# Shaping a nanobody against ribosomal protein uS17

The target is uS17, a protein of the bacterial small ribosomal subunit. Every structure here is a model, and whether a change strengthens, weakens or maintains binding is computed rather than measured.

Target sequence: MSKIMSDTTNPEATPERNLRKSREGVVVSNKMNKTIVIAIVERIRHQKYEKFITRTKKLYAHDETNSAQIGDRVRVMETRPLSKLKRWRVIEILERAK

Starting nanobody: QVQLQESGGGLVQAGGSLRLSCAASGRTSGLALMGWFRQAPGKEREFVTAIDWNDGSTNYADSVKGRFTISRDNAKNTAYLQMNSLKPEDTAVYYCAGLALLSPYSLALKFYWGQGTQVTVSS

Here is the predicted structure of the unmutated complex.
């Protein structure tokens, strides 16, 4: 049975498809085997007069091939938790550093 | 675009201190994060520290915690890295890095890099 999120949408029409999210970020650490840390910018829809407020966050992502390097811009996709902190997976290296 | 101008580096004896500066100019309104990476000879570039440009929160690599302090001056769009209790293994080229939105209407991020400054810690 899939779980329906609390109050984001009407519960009557929330199948589990389209639930995976993607983010773009920049690699800030790749010291761990098959794990990178990326910095992302989030928009927080809070007040209407400016549309959003930005914040930076760190995400832990799985990098199966150990191919992402510090400074690379990457796209990651939400995945089932691979560990306590690792809930993302690298799906694309968008731009190499330099 | 963002331009980063670094200053500060040099030669110092183990146990000494240095202060690096990195001034941002250009389109700084989309600046989200500033910090430093470093690259020692024969090694990969590694994260050292960063400060969130909006809320001021900081992050440090484990190897520098307690010895390095990052700060900022909003009026000057400048980040500072105070490096205390320096060790020979801190020897590296230090690169200032800024993370910024490519445009006001985009979620795309880009790192902008300074030219690098040499820090040499002699024993």
């Amino acid at each position: 049975m899939s779980k329906i999120m609390s109050d984001t949408t009407n519960p009557e029409a929330t199948p589990e498809r389209n639930l995976r999210k993607s983010r773009e970020g920049v690699v800030v650490s790749n010291k761990m085997n098959k794990t990178i840390v990326i910095a992302i910018v989030e928009r927080i829809r809070h007040q209407k007069y400016e549309k959003f407020i930005t914040r930076t966050k760190k995400l832990y992502a799985h990098d199966e091939t150990n191919s992402a390097q510090i400074g690379d811009r990457v796209r990651v996709m939400e995945t089932r938790p691979l560990s306590k902190l690792k809930r993302w997976r690298v799906i694309e290296i968008l731009e190499r550093a330099k | 675009q963002v331009q980063l101008q670094e200053s500060g580096g040099g030669l110092v004896q183990a146990g000494g201190s240095l202060r690096l500066s990195c001034a941002a100019s250009g389109r700084t309104s989309g600046l989200a994060l500033m910090g430093w990476f470093r690259q020692a000879p024969g090694k990969e570039r590694e994260f050292v520290t960063a400060i969130d440009w909006n809320d001021g929160s900081t992050n440090y690599a484990d190897s520098v915690k307690g010895r390095f302090t990052i700060s900022r001056d909003n009026a000057k769009n400048t980040a500072y890295l105070q490096m205390n209790s320096l060790k020979p293994e801190d020897t590296a080229v230090y690169y200032c890095a800024g993370l910024a939105l490519l445009s006001p209407y985009s979620l795309a991020l880009k790192f902008y890099w300074g030219q690098g400054t040499q820090v040499t810690v002699s024993s």

Numbering is sequential along each chain, without an antibody scheme. The nanobody sits against the target's strands, with CDR3 residues L99, L107, L109 and F111 covering target V26, I40, V41, R43 and their neighbors. Binder L33 and D52 meet target T56, while framework F37 rests on target V28 and I70 and framework E46 forms a salt bridge with target K31.

Each round changes the binder's parent sequence, meaning the best design so far.

## Round 1

The changes are A32->V, D52->Q, S106->G and L109->R. In the parent, A32 grazes target V41 and T56, D52 hydrogen-bonds to T56, S106 has no lasting contact, and L109 lies against target I40 and V41.

The variant is predicted to bind worse and has no reliable placement. Arginine on a hydrophobic patch is a plausible cause, though not an isolated one.

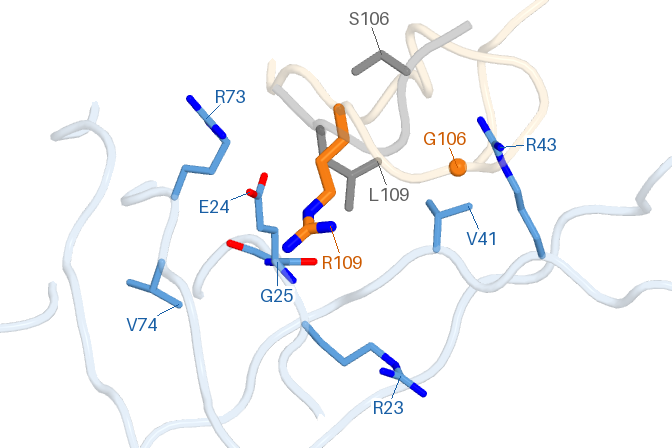
L109->R and S106->G on the parent's pose near target E24, V41 and R43, with old side chains gray, new ones orange and target residues blue. In every panel, a dashed line is a polar contact in that particular model; the text counts only contacts that most of the models share.

## Round 2

L107->G removes a CDR3 side chain that leans on target R43.

Predicted binding worsens, and the pose becomes uncertain. Glycine probably gives up packing along the arginine's aliphatic stem and may loosen the loop.

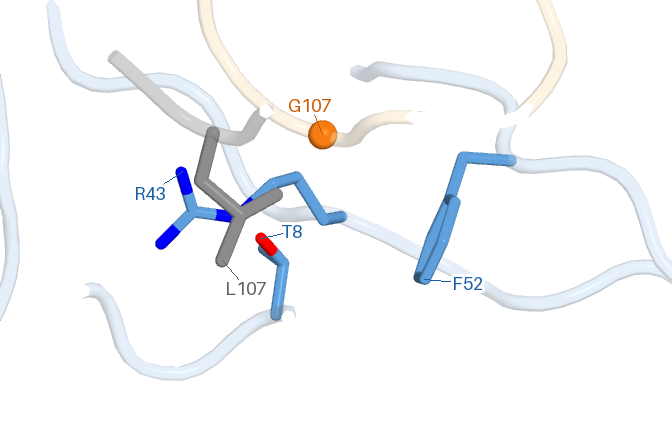
L107->G near target R43 and F52.

## Round 3

S106->L changes a CDR3 residue with no persistent target contact.

The variant is predicted to bind about as well, so serine stays. The leucine finds no partner either, although the pose shifts: binder L33 reaches target V28, binder D52 pairs with target K58, and binder L109 trades target I40 for A39.

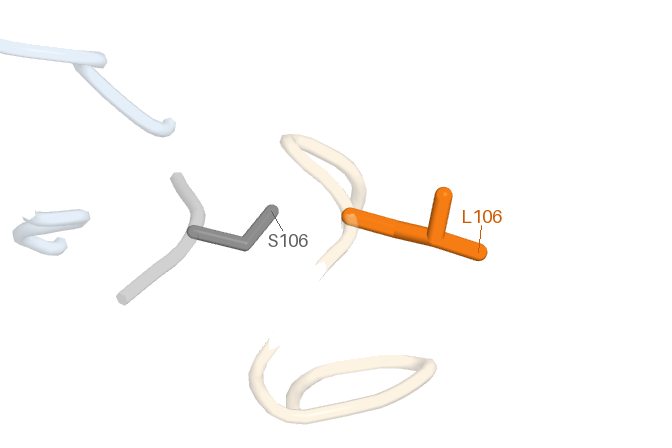
S106->L, with the old binder laid onto the new pose.

## Round 4

F111->H replaces the CDR3 ring covering target V26, V28 and G71.

This is predicted to bind worse, and no dependable pose emerges. Histidine is likely too polar for this valine-rich surface.

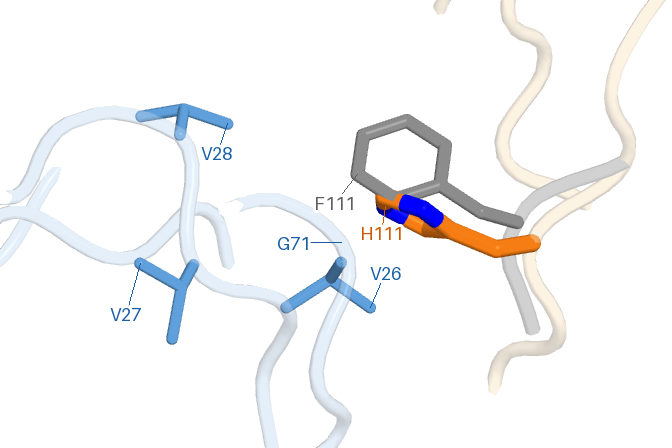
F111->H on the parent's pose, beside target V26, V28 and G71.

## Round 5

L33->M changes the CDR1 residue resting on target T56.

Predicted binding is essentially unchanged, and leucine stays. Another medium-sized nonpolar side chain seems tolerable, though its placement is too uncertain to interpret.

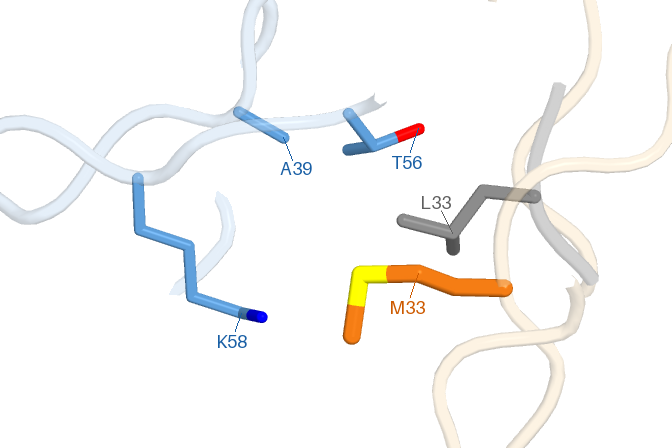
L33->M near target A39, T56 and K58.

## Round 6

This round combines A32->T, L33->N, L109->I and F111->M. The first two positions lie by target T56, with A32 also brushing V41. L109 covers target I40 and V41, and F111 covers V26, V28 and G71.

The combination is predicted to bind better and becomes the parent. Binder T32 packs against target V41, and N33 hydrogen-bonds to target T56. I109 extends its reach to target V26 and A39, while M111 keeps V26 and G71. Binder L102 and L107 also pick up target R73 and E42, respectively. A closer hydrophobic fit may help, but no single change can take the credit.

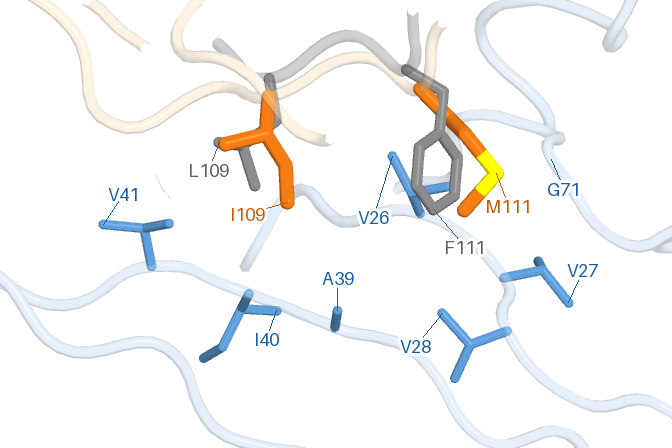
L109->I and F111->M against target V26, A39, I40 and V41.

## Round 7

Next come T32->Y, D52->K, K110->N and M111->K. Their current target partners are V41 for T32, T56 (lightly) for D52, E95 through a salt bridge for K110, and V26 and G71 for M111.

Predicted binding is far worse, with no trustworthy pose. Losing the salt bridge and putting lysine on a nonpolar patch could both contribute.

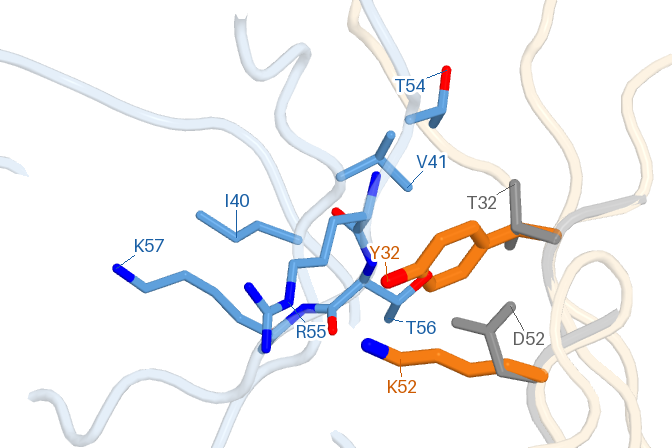
T32->Y and D52->K on the parent's pose, near target V41, R55 and T56.

## Round 8

I109->K changes the residue nestled among target V26, A39, I40 and V41.

The variant is predicted to bind far worse and cannot be placed with confidence. Burying a charge among these hydrophobic residues is probably costly.

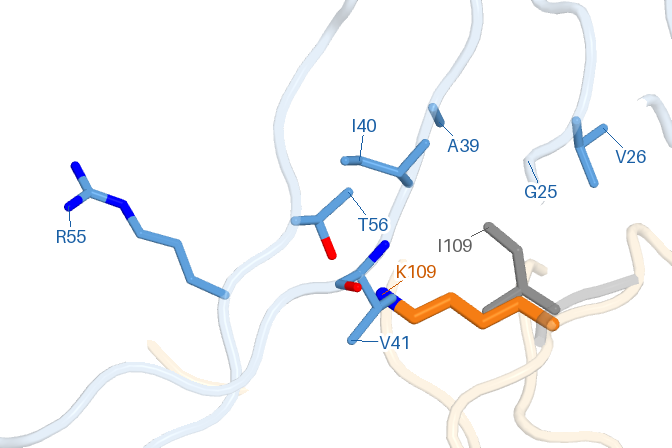
I109->K on the parent's pose, beside target V26, I40 and V41.

## Round 9

N33->L replaces an asparagine that both packs against and hydrogen-bonds to target T56.

The result is predicted to bind better and is carried forward. Leucine keeps the packing, while binder T32 and D52 gain hydrogen bonds to target T56, and binder N54 to the backbone of target T54. The contacts that binder L102 and L107 gained earlier drop away. Leucine may seat the neighboring loops better than asparagine does.

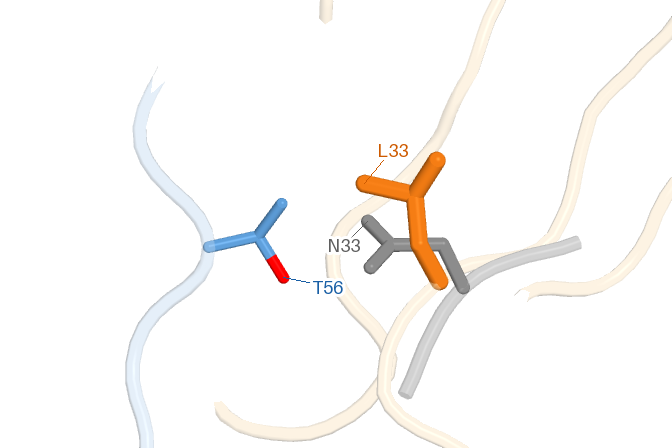
N33->L beside target T56.

## Round 10

The changes are L33->Y, N54->Y, L99->W and Y105->L. L33 rests on target T56, N54 hydrogen-bonds to target T54, L99 touches target V26, and Y105 has no regular partner.

Binding is predicted to be much worse, and the pose is unresolved. The added rings may crowd the interface, and tyrosine is unlikely to reproduce N54's hydrogen bonds.

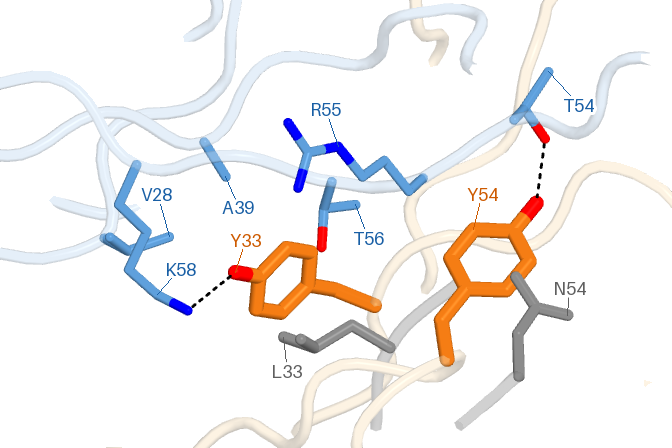
L33->Y and N54->Y near target T54, T56 and K58.

## Round 11

D55->G removes a CDR2 side chain with no consistent target contact.

Predicted binding holds level, so the parent stands. The glycine only brushes target R55, suggesting that this position contributes little.

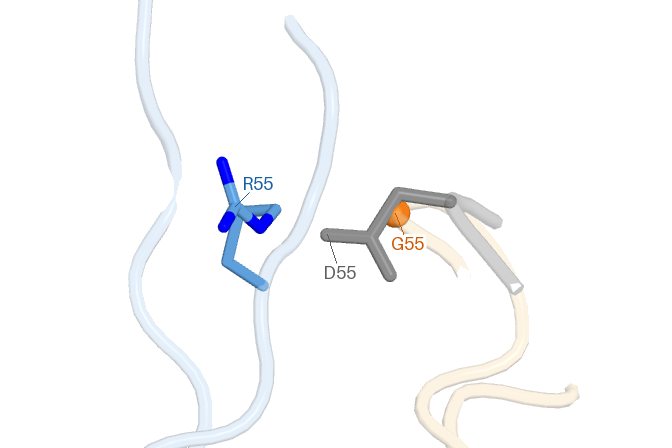
D55->G beside target R55.

## Round 12

Here N59->D joins L99->N, L101->F and L102->Y. N59 and L102 skim target K58 and R73, respectively, while L99 and L101 sit on target V26 and V41.

The variant is predicted to bind far worse, without a credible pose. Disturbing the leucines over both valines is a reasonable but unproven explanation.

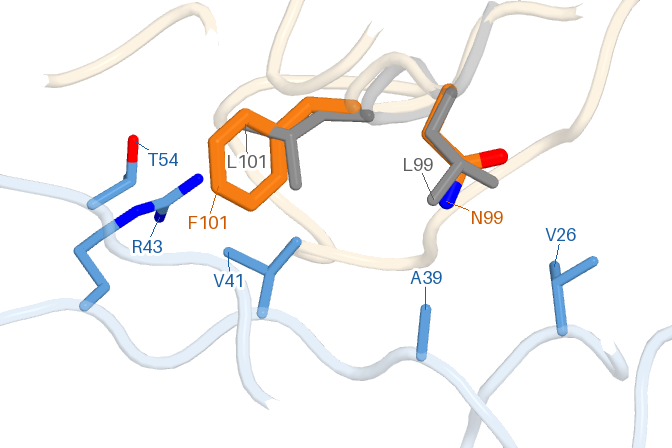
L101->F and L99->N on the parent's pose, near target V26 and V41.

## Round 13

L33->Y is now made alone, at the position resting on target T56.

It is predicted to bind worse. Tyrosine still touches T56, but binder T32 loses its backbone hydrogen bond to that residue, and binder D52 its bond to the T56 backbone. The larger ring probably nudges these loops out of position.

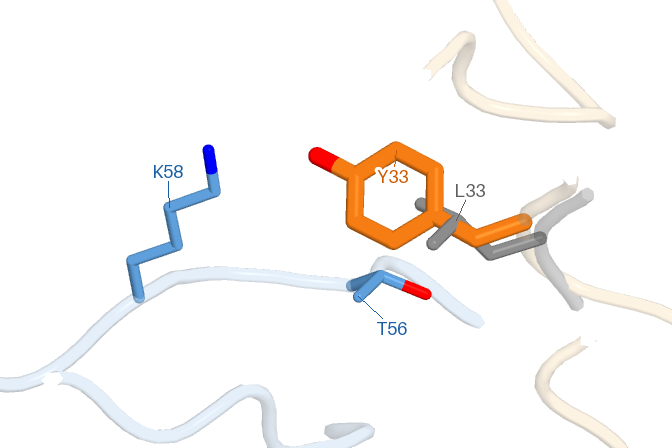
L33->Y near target T56 and K58.

## Round 14

T32->A trims a residue that packs against target V41 and makes a backbone hydrogen bond to target T56.

Predicted binding improves, giving a new parent. Alanine touches both residues only lightly, so the contacts do not explain the gain.

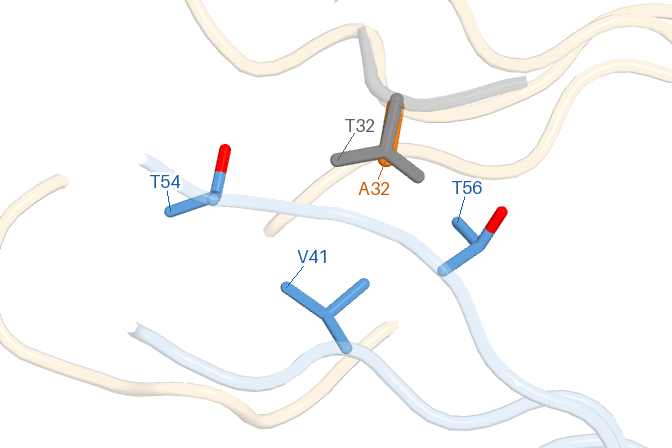
T32->A near target V41, T54 and T56.

## Round 15

L99->Y changes the CDR3 leucine lying on target V26.

The variant is predicted to bind far worse. Tyrosine keeps V26 and hydrogen-bonds to the backbone of target G71, but binder D52 and N54 lose hydrogen bonds to target T56 and T54. Accommodating the ring may pull CDR2 away from its partners.

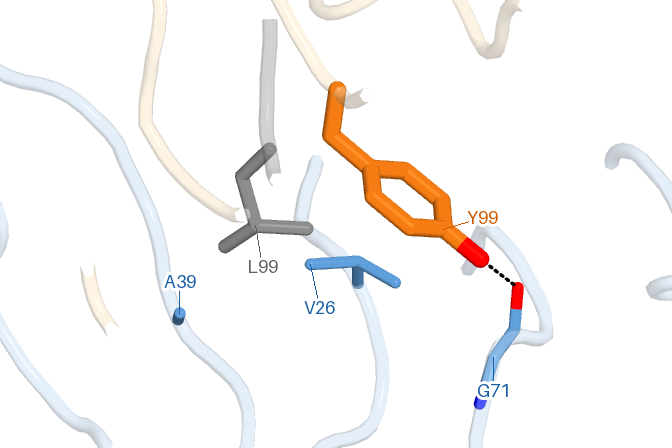
L99->Y beside target V26, A39 and G71.

## Round 16

The changes are L102->F, S106->N, I109->T and K110->I. L102 and S106 graze target R73 and R43, I109 covers target V26, I40 and V41, and K110 pairs with target E95.

Predicted binding falls sharply. T109 merely skims target E24 and R73, and the other new residues have no stable contact. Binder A32 and L99 settle on target V41, but framework W113 leaves target I70. The lost hydrophobic anchor and salt bridge are the likeliest causes.

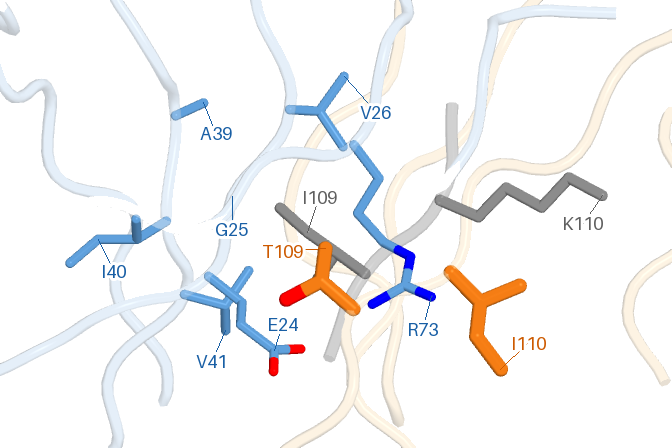
I109->T and K110->I near target E24, V26, V41 and R73.

## Round 17

N59->G, L99->P, L102->G and I109->V come together. N59 and L102 lightly touch target K58 and R73, L99 rests on target V26, and I109 spans target V26, I40 and V41.

This variant is predicted to bind far worse and has no convincing pose. Smaller side chains may underfill the interface, while proline and glycine could reshape CDR3.

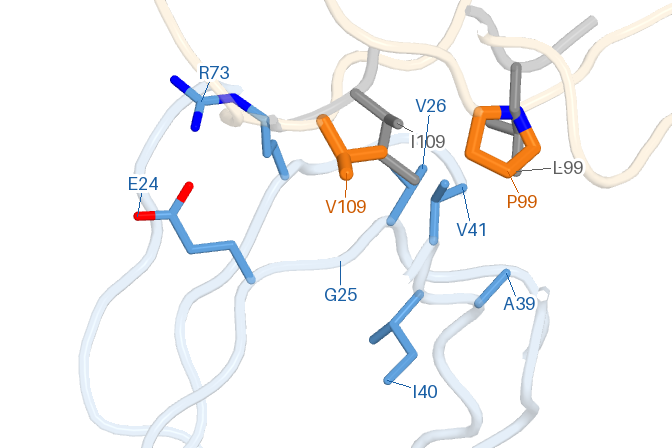
I109->V and L99->P near target V26, I40 and V41.

## The best design and what the target wants

The best design comes from round 14 and is predicted to bind far better than the start, with a moderately confident interface.

Final sequence: QVQLQESGGGLVQAGGSLRLSCAASGRTSGLALMGWFRQAPGKEREFVTAIDWNDGSTNYADSVKGRFTISRDNAKNTAYLQMNSLKPEDTAVYYCAGLALLSPYSLAIKMYWGQGTQVTVSS

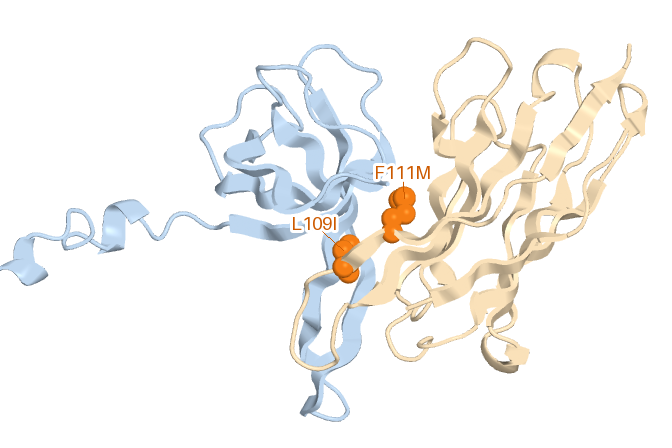
The final complex, with the target pale blue, the binder pale orange and side chains that differ from the start as orange spheres.

Only L109->I and F111->M remain. The predicted gain belongs to this pair, whose separate effects are unknown.

The predictions favor medium-sized nonpolar side chains over target V26, I40 and V41, supplied by binder L99, L101, I109 and M111. Binder L107 covers target R43, and framework F37 and W113 meet target I70.

Around this core, the models favor a small alanine at binder position 32, leucine at 33, and short polar D52 and N54 hydrogen-bonding to target T56 and T54. Binder E46 and K110 supply charges opposite target K31 and E95, though neither is tested alone. Binder positions 55 and 106 appear more forgiving.

The predictions argue against charged or polar side chains at binder positions 109 and 111, bulky rings at 33 and 99, and glycine at 107, and they favor preserving CDR2's hydrogen bonds over adding a new one elsewhere at their expense.